# Designing a minibinder against 4-hydroxybenzoyl-CoA thioesterase

How can a small protein grip a surface that offers both backbone hydrogen bonds and a patchwork of aromatic, aliphatic and charged side chains? Strand pairing needs the right geometry, nonpolar groups need a close fit, and polar groups that lose their water need new partners. That is the problem this site poses on 4-hydroxybenzoyl-CoA thioesterase from Spirochaetota. All structures and effects described here are model predictions, untested by experiment.

Target sequence: MPALLTASCERPVRFSETDPLGIVWHGNYIKYFEDSREVFGEKYGLEYLTMYENGFSAPLVDMRCSWRSPLHYRDIFISEITFVPCEAAKIIFTYRVMNKALGTLCASGESTQVFMNKNGELLFTIPDFFQEWKKKNQV

Starting minibinder, 88 residues: GGKMLTKFSLRPINPYPKGTDPDEAKKQMYKRFADWFRANGATNFYLESASAKILPPEDEDQDPNEVEIEINLEIPVDTAEVFNMLHN

The predicted pose of the binder on its target:
């Protein structure tokens, strides 16, 4: 069975992330997902710079976001990311953004990245560096 | 190769009133999303396509006077760089 790889980060909502009513605007939840990808990459050694140094980029081709409950200025959110094992040459994550104090789900999402080489060509097979990464992390 | 696109499938927190024109919901979300991209460093925002559809109720508790609308935006991956650390 594949290992469960997760990471999370948490912080207060910034004033600049809210509308005049103090409610976080929808687009900022997608940025919270991106923050989680950064933390995940640091935690498990799958950083975008590392991919670039191996001759690849991993462009985002699909992003799904469903907003469930609002976050307000001063709320502390938890942004959690989970790796979804896949046999194709793709990186799939799921996301949850929660209000820490209330334990409520504020947003959920899923993203899909593909691999491209430095010539801009889409890869259909898992690159060796990612194959080794999956083996190391038991996914 | 061909142009690569990022597809965003967006479901807002607040349902829309029953009878809301999906095209109007689409236009409002597009405007907010474009403003957000520009505020976050995307100087040449370009929308390849946009659509909206009314979703069936998720459960029996959904207010019958409200509808959920999913908004789909397609943006070239270069323009969507705010979601990639290394830019493609």
């Amino acid at each position: 069975m594949p290992a469960l790889l997760t990471a999370s980060c948490e912080r207060p909502v910034r004033f600049s992330e809210t509308d005049p009513l103090g409610i976080v605007w929808h687009g900022n939840y997608i940025k919270y997902f991106e923050d989680s990808r950064e933390v995940f990459g640091e935690k498990y050694g799958l950083e975008y710079l590392t991919m670039y140094e191996n001759g690849f980029s991993a462009p985002l081709v699909d992003m799904r976001c469903s907003w469930r409950s609002p976050l307000h200025y001063r709320d502390i959110f938890i942004s959690e990311i989970t790796f979804v094992p896949c046999e194709a040459a793709k990186i799939i994550f799921t996301y949850r953004v929660m209000n820490k104090a209330l334990g409520t789900l504020c947003a959920s999402g899923e993203s899909t990245q593909v691999f491209m080489n430095k010539n801009g060509e889409l890869l259909f097979t898992i690159p060796d560096f990612f194959q080794e990464w999956k083996k190391k992390n038991q996914v | 190769g061909g142009k690569m696109l990022t597809k965003f499938s967006l479901r807002p927190i607040n349902p829309y009133p029953k009878g809301t024109d999906p095209d109007e919901a689409k236009k409002q979300m597009y405007k907010r999303f474009a403003d957000w991209f520009r505020a976050n460093g995307a100087t040449n925002f370009y929308l390849e396509s946009a659509s909206a559809k009314i979703l069936p109720p998720e459960d029996e508790d959904q207010d019958p006077n409200e509808v959920e609308i999913e908004i789909n935006l397609e943006i070239p991956v270069d323009t969507a760089e705010v979601f990639n650390m290394l830019h493609n």

The binder's first strand pairs with the target strand running from Val61 to Trp67, while its first helix lies against target Trp25, Ile30 and Lys31. Each variant is compared with the parent sequence, meaning the best design so far. Residues belong to the binder unless marked as the target's.

## 1. Asn14Tyr

Asn14, on the second strand, has no stable contact with the target. The predicted effect of tyrosine is positive, and this variant becomes the parent sequence. Tyr14 hydrogen-bonds to target Asp19 and packs against it and target Leu21, Ile23 and His26. A large ring with a polar tip probably suits this mixed patch, which asparagine leaves unused.

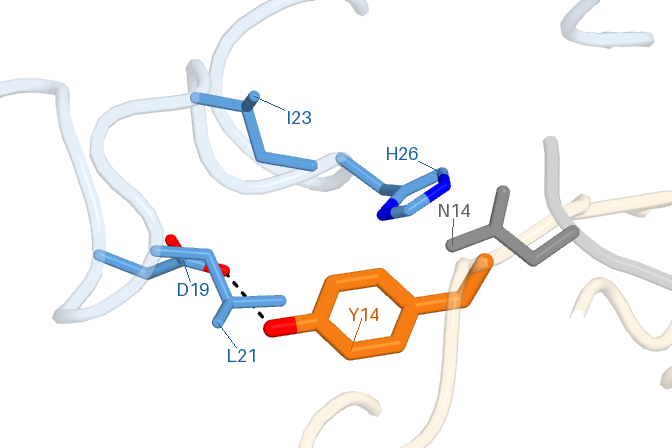
Asn14Tyr with target Asp19, Leu21, Ile23 and His26; close-ups show the old side chain in gray, the new in orange and target residues in blue. Here and below, any dashes link polar atoms that lie close in one sampled model; the text follows the consensus of the predictions, so the two can differ.

## 2. Phe33Met

Phe33, in the first helix, rests against target Trp25, His26 and Trp67. Methionine underperforms in silico. Of those partners it keeps only Trp25, and Tyr14 also loses target His26. A flexible chain seems to fill this aromatic corner less well than a flat ring.

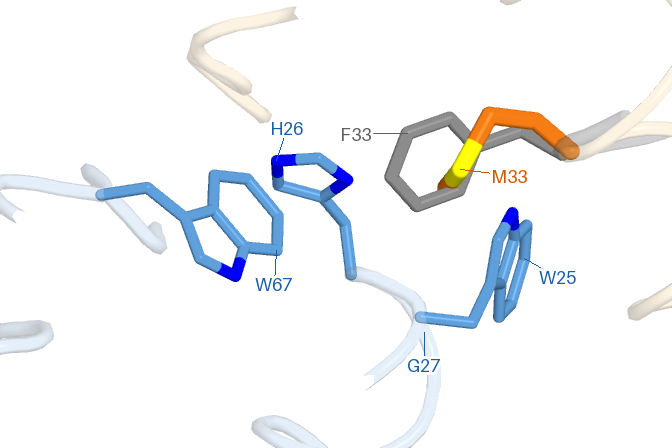
Phe33Met with target Trp25, His26, Gly27 and Trp67.

## 3. Pro12Glu

Pro12 sits in a loop, against target His26 and Trp67. The mutation is predicted to be very harmful. Glutamate keeps both partners and hydrogen-bonds to the histidine, but the binder shifts: Tyr14 loses target His26, and Met29 and Phe33 lose target Trp25. The new bond probably cannot repay the cost of crowding a charge among these rings.

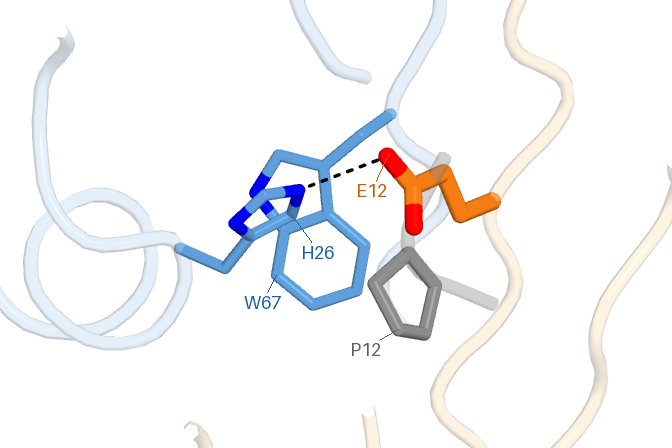
Pro12Glu with target His26 and Trp67.

## 4. Pro12Ile/Tyr14Arg/Phe83His/Asn84Lys

Pro12 and Tyr14 flank target His26. In the second helix, Phe83 touches target Ile30 and bonds through its backbone to target Arg37, while Asn84 meets target Leu60. The combination is predicted to be harmless but brings no gain, so the parent sequence stays.

Ile12 preserves proline's contacts, whereas Arg14 has no lasting partner. His83 lies against target Glu34 and Tyr48, Lys84 grazes that glutamate, and Ile13 gains backbone pairing with target Trp67. Gains and losses may cancel.

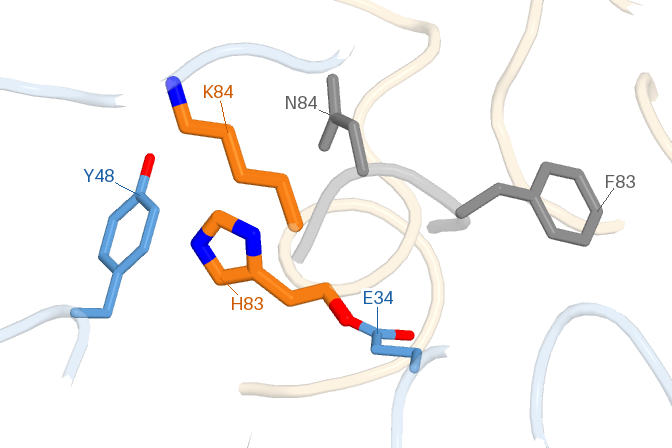
Phe83His and Asn84Lys with target Glu34 and Tyr48, the old binder overlaid on the new pose.

## 5. Glu58Met

Glu58 is a loop residue with no consistent target partner. The predicted effect is neutral, and the mutation is not kept. Methionine only brushes target Arg68, probably burying too little surface to matter.

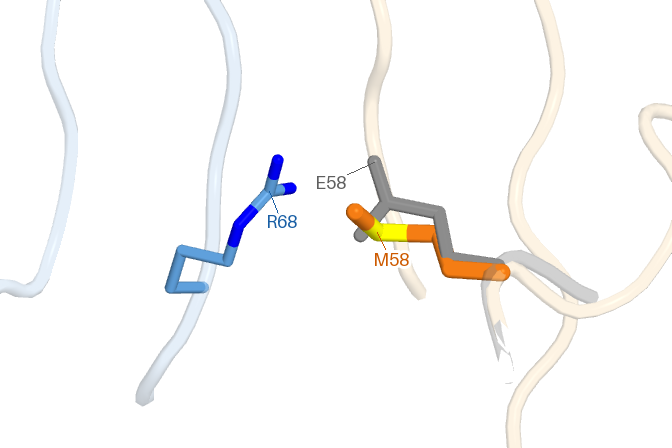
Glu58Met with target Arg68.

## 6. Met29Gln

Met29, in the first helix, leans on target Trp25. This variant underperforms in silico. Glutamine makes no stable contact, Phe33 loses target Trp67, and Phe83 loses target Ile30 and Arg37. Though similar in length, the polar amide is probably a poorer partner for tryptophan than methionine's thioether.

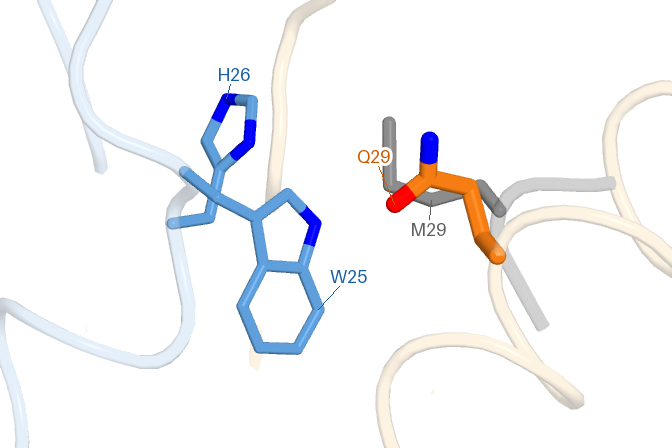
Met29Gln with target Trp25 and His26.

## 7. Phe83Gln

Phe83 contacts target Ile30 and Arg37. Replacing it is predicted to be harmless, though not an improvement, and the parent sequence stands. Gln83 has no steady partner, and Glu81 takes over target Leu60 from Asn84. This end of the binder appears able to rearrange at little cost.

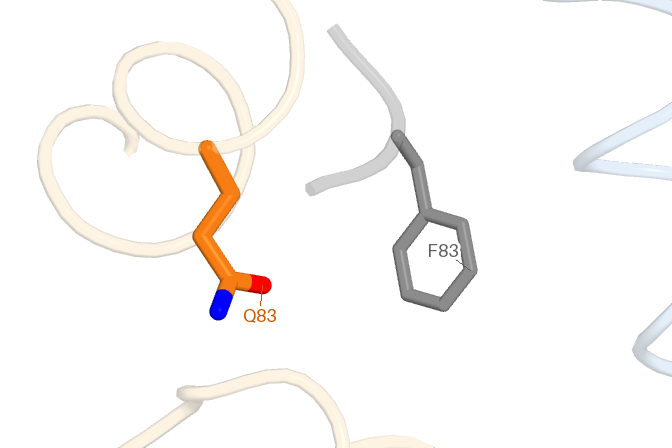
Phe83Gln, with the old binder overlaid on the new pose and no target residue near enough to draw.

## 8. Arg32Gly

Arg32, in the first helix, forms a salt bridge with target Asp19 and lies against target Trp25. Glycine performs about equally in silico and is not adopted. The bridge disappears and only a glancing touch on the tryptophan remains. The ion pair may be worth little because water competes for both charges.

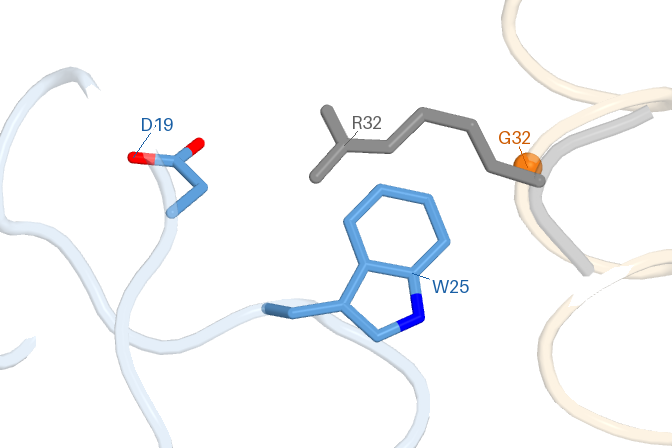
Arg32Gly with target Asp19 and Trp25.

## 9. Phe8Leu

Phe8 projects from the first strand onto target Met63. The predicted effect is negative. Leucine still reaches the methionine, but Trp36 loses target Ile30 and Met85 loses target Arg37. The larger ring may support the packing around it.

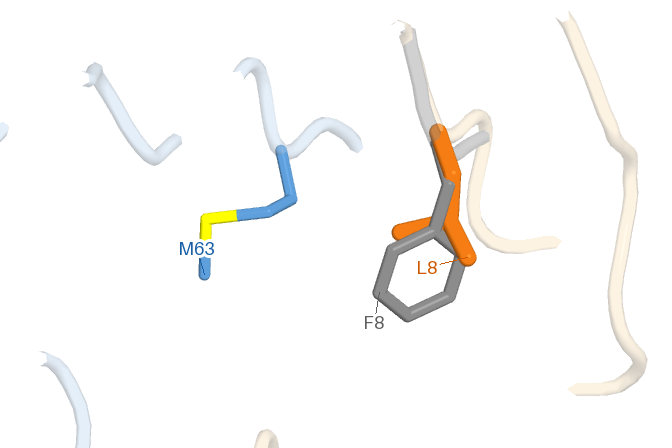
Phe8Leu with target Met63.

## 10. Lys7Arg/Phe37Ile/Asn40Tyr/Met85Leu

Lys7 pairs through its backbone with target Val61 and Met63. In the first helix, Phe37 grazes target Ile30 and Asn40 hydrogen-bonds to target Lys31; Met85, in the second, touches target Arg37. Together the mutations are predicted to be very harmful.

Arg7 retains the pairing, as backbone bonds allow, but the other new residues lack stable contacts. Met29 also loses target Trp25, and Trp36 loses target Lys31. Disturbed helix packing is a plausible cause, though no single mutation can be blamed.

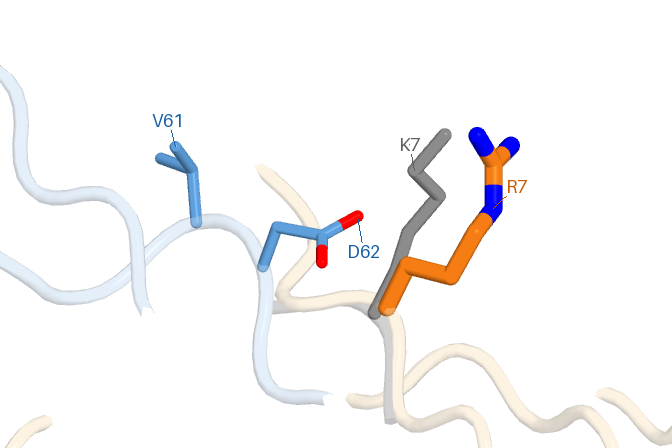
Lys7Arg with target Val61 and Asp62.

## 11. Arg32Val

Arg32, the partner of target Asp19 and Trp25, now becomes a small branched residue. The mutation is predicted to be harmless, without a benefit to carry forward. Valine just reaches target His26. Met29 and Phe33 lose target Trp25, while Phe8 gains target Ile30 and Trp36 hydrogen-bonds to target Asn28. These may offset each other, and the salt bridge again looks dispensable.

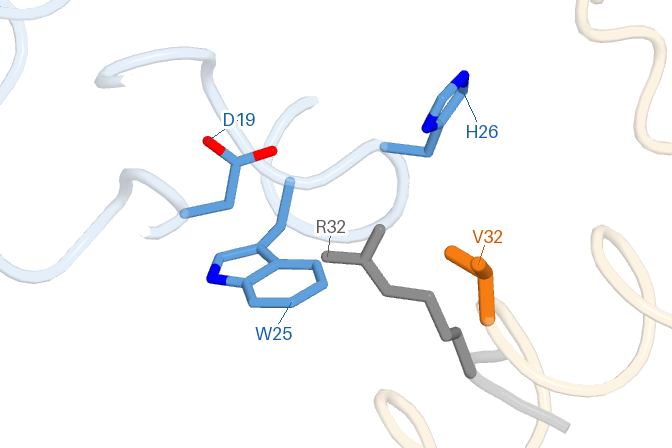
Arg32Val with target Asp19, Trp25 and His26.

## 12. Asn84Val

Asn84 lies against target Leu60. The predicted effect is strongly negative, and the binder can no longer be placed reliably. The contacts do not explain this, since variants 4 and 7 change this residue or lose its contact without net harm. Valine's β-branch may suit the short helix poorly.

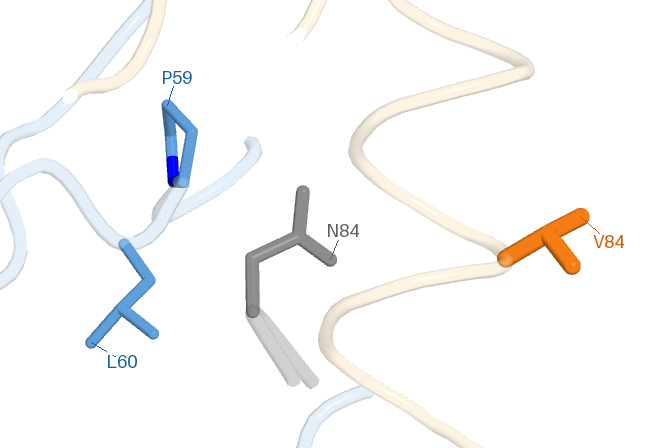
Asn84Val with target Pro59 and Leu60, the variant overlaid on the earlier design's pose.

## 13. Phe8Arg/Leu10Asn/Pro15Val/Met85Val

Phe8 and Leu10 cover target Met63 and Trp67, Pro15 skims target Leu21 and Ile23, and Met85 meets target Arg37. This variant underperforms badly in silico, and its placement is uncertain. Making the strand's nonpolar face polar is a likely cause, but the mutations are not separated.

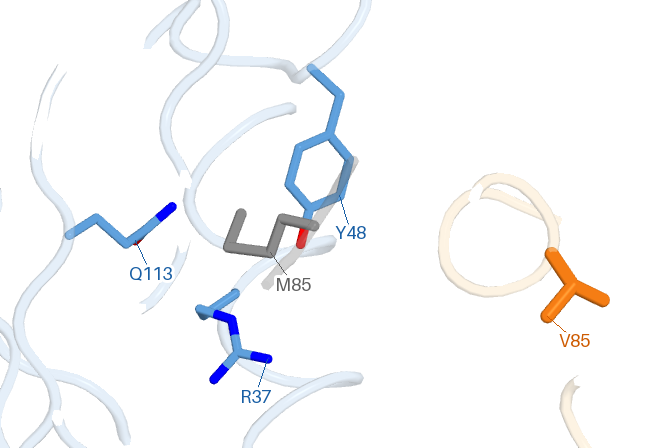
Met85Val with target Arg37, Tyr48 and Gln113, the variant overlaid on the earlier design's pose.

## 14. Ser9Lys/Ile13Trp/Arg32Ile/Phe33Val

Ser9 pairs with target Met63 and Cys65 and touches target Arg64. Ile13 bonds through its backbone to target His26 and touches target Arg68. Arg32 bridges to target Asp19, and Phe33 fills the aromatic corner. The set is predicted to be very harmful, leaving no dependable binding arrangement. Losing the Phe33 ring may contribute, as may placing lysine beside a target arginine.

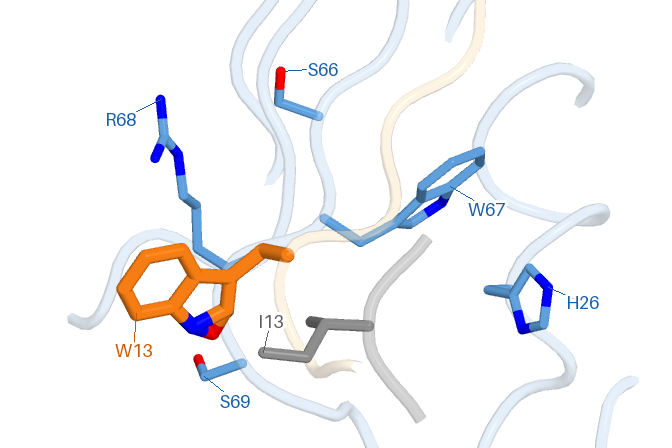
Ile13Trp with target His26, Ser66, Trp67, Arg68 and Ser69.

## 15. Thr43Lys/Ala50Gly/Phe83His/Met85Phe

Thr43, in a loop, and Ala50, in a strand, have no stable target contacts. Phe83 touches target Ile30, and both it and Met85 meet target Arg37. This variant outperforms the parent sequence by a wide margin in silico and replaces it.

The binder shifts. His83 and Thr79 settle on target Pro59, Val82 on target Leu60 and Leu86 on target Ile30, while the Phe85 backbone bonds to target Lys31. Lys43 and Gly50 remain without steady partners. Better seating of the second helix probably explains the gain, but no mutation is isolated, and Phe83His also appears in the neutral variant 4.

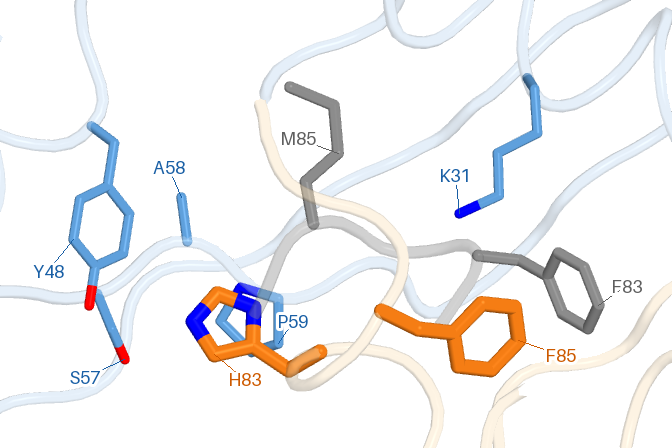
Phe83His and Met85Phe with target Lys31, Tyr48 and Pro59, the old binder overlaid on the new pose.

## 16. Tyr14Val

In the new parent sequence, Tyr14 still engages target Asp19, Leu21, Ile23 and His26. The predicted effect of valine is negative. It makes no lasting contact, the binder moves, and Ile13, Pro15 and Arg32 lose their links to the same patch. Valine probably lacks both the reach and the hydrogen-bonding tip that serve tyrosine here.

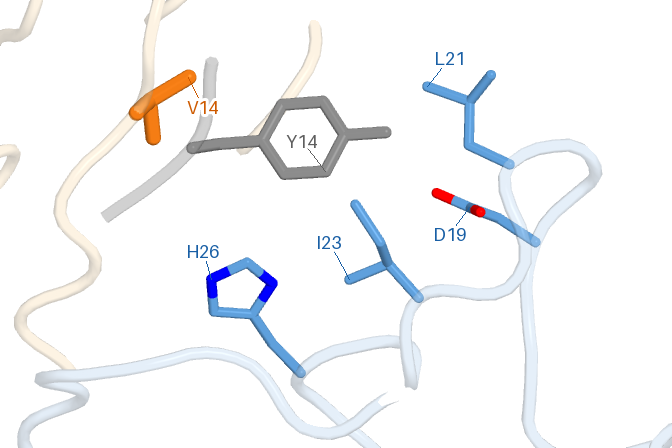
Tyr14Val with target Asp19, Leu21, Ile23 and His26.

## 17. Met4Leu/Pro12Ile/Tyr14Gln/Arg32Glu

Met4, in a loop, rests on target Val61 and Met116. Pro12 touches target His26 and Trp67, and Tyr14 and Arg32 both bond to target Asp19. The combination is predicted to be very harmful.

Leu4 exchanges target Met116 for target Pro59, and Ile12 keeps proline's partners. Gln14 hydrogen-bonds to target His26 and Glu32 to target Trp25, but neither engages target Asp19. Losing the tyrosine ring while bringing negative charge near that aspartate may be responsible, although the causes cannot be separated.

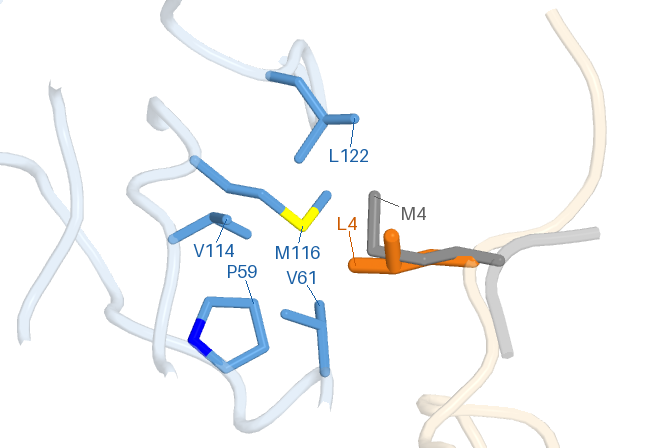
Met4Leu with target Pro59, Val61, Val114, Met116 and Leu122.

## What this target wants from a binder

The best design is variant 15, which carries Asn14Tyr/Thr43Lys/Ala50Gly/Phe83His/Met85Phe. It far outperforms the starting design in silico, and its interface is modelled with confidence.

Final sequence: GGKMLTKFSLRPIYPYPKGTDPDEAKKQMYKRFADWFRANGAKNFYLESGSAKILPPEDEDQDPNEVEIEINLEIPVDTAEVHNFLHN

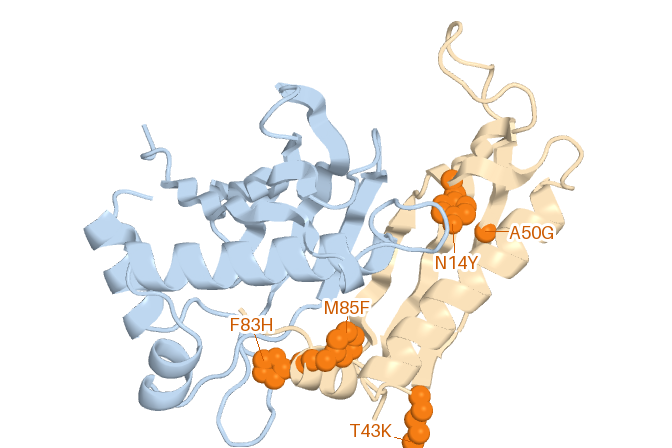
The final complex, with the target in pale blue, the binder in pale orange and side chains that differ from the start as orange spheres.

The predictions favor a strand that pairs through Lys7, Ser9 and Arg11 with the target's backbone from Val61 to Trp67. Nonpolar side chains accompany it: Phe8 on target Met63, where leucine does less well, and Leu10 on target Trp67.

They also favor rings around target Trp25 and His26. Phe33 fills the aromatic corner, Trp36 extends toward target Ile30 and Lys31, and Tyr14 covers the nearby loop while bonding to target Asp19. Nonpolar residues are preferred at positions 12 and 29, whereas position 32 can give up its salt bridge. The second helix does best against target Pro59, Leu60 and Ile30, an arrangement obtained with His83 and Phe85 alongside Lys43 and Gly50.

The predictions argue against glutamate at position 12, glutamine at 29, valine at 84, and smaller nonpolar replacements for the rings at 8, 14 and 33. A new hydrogen bond is a poor trade when the surrounding packing is lost.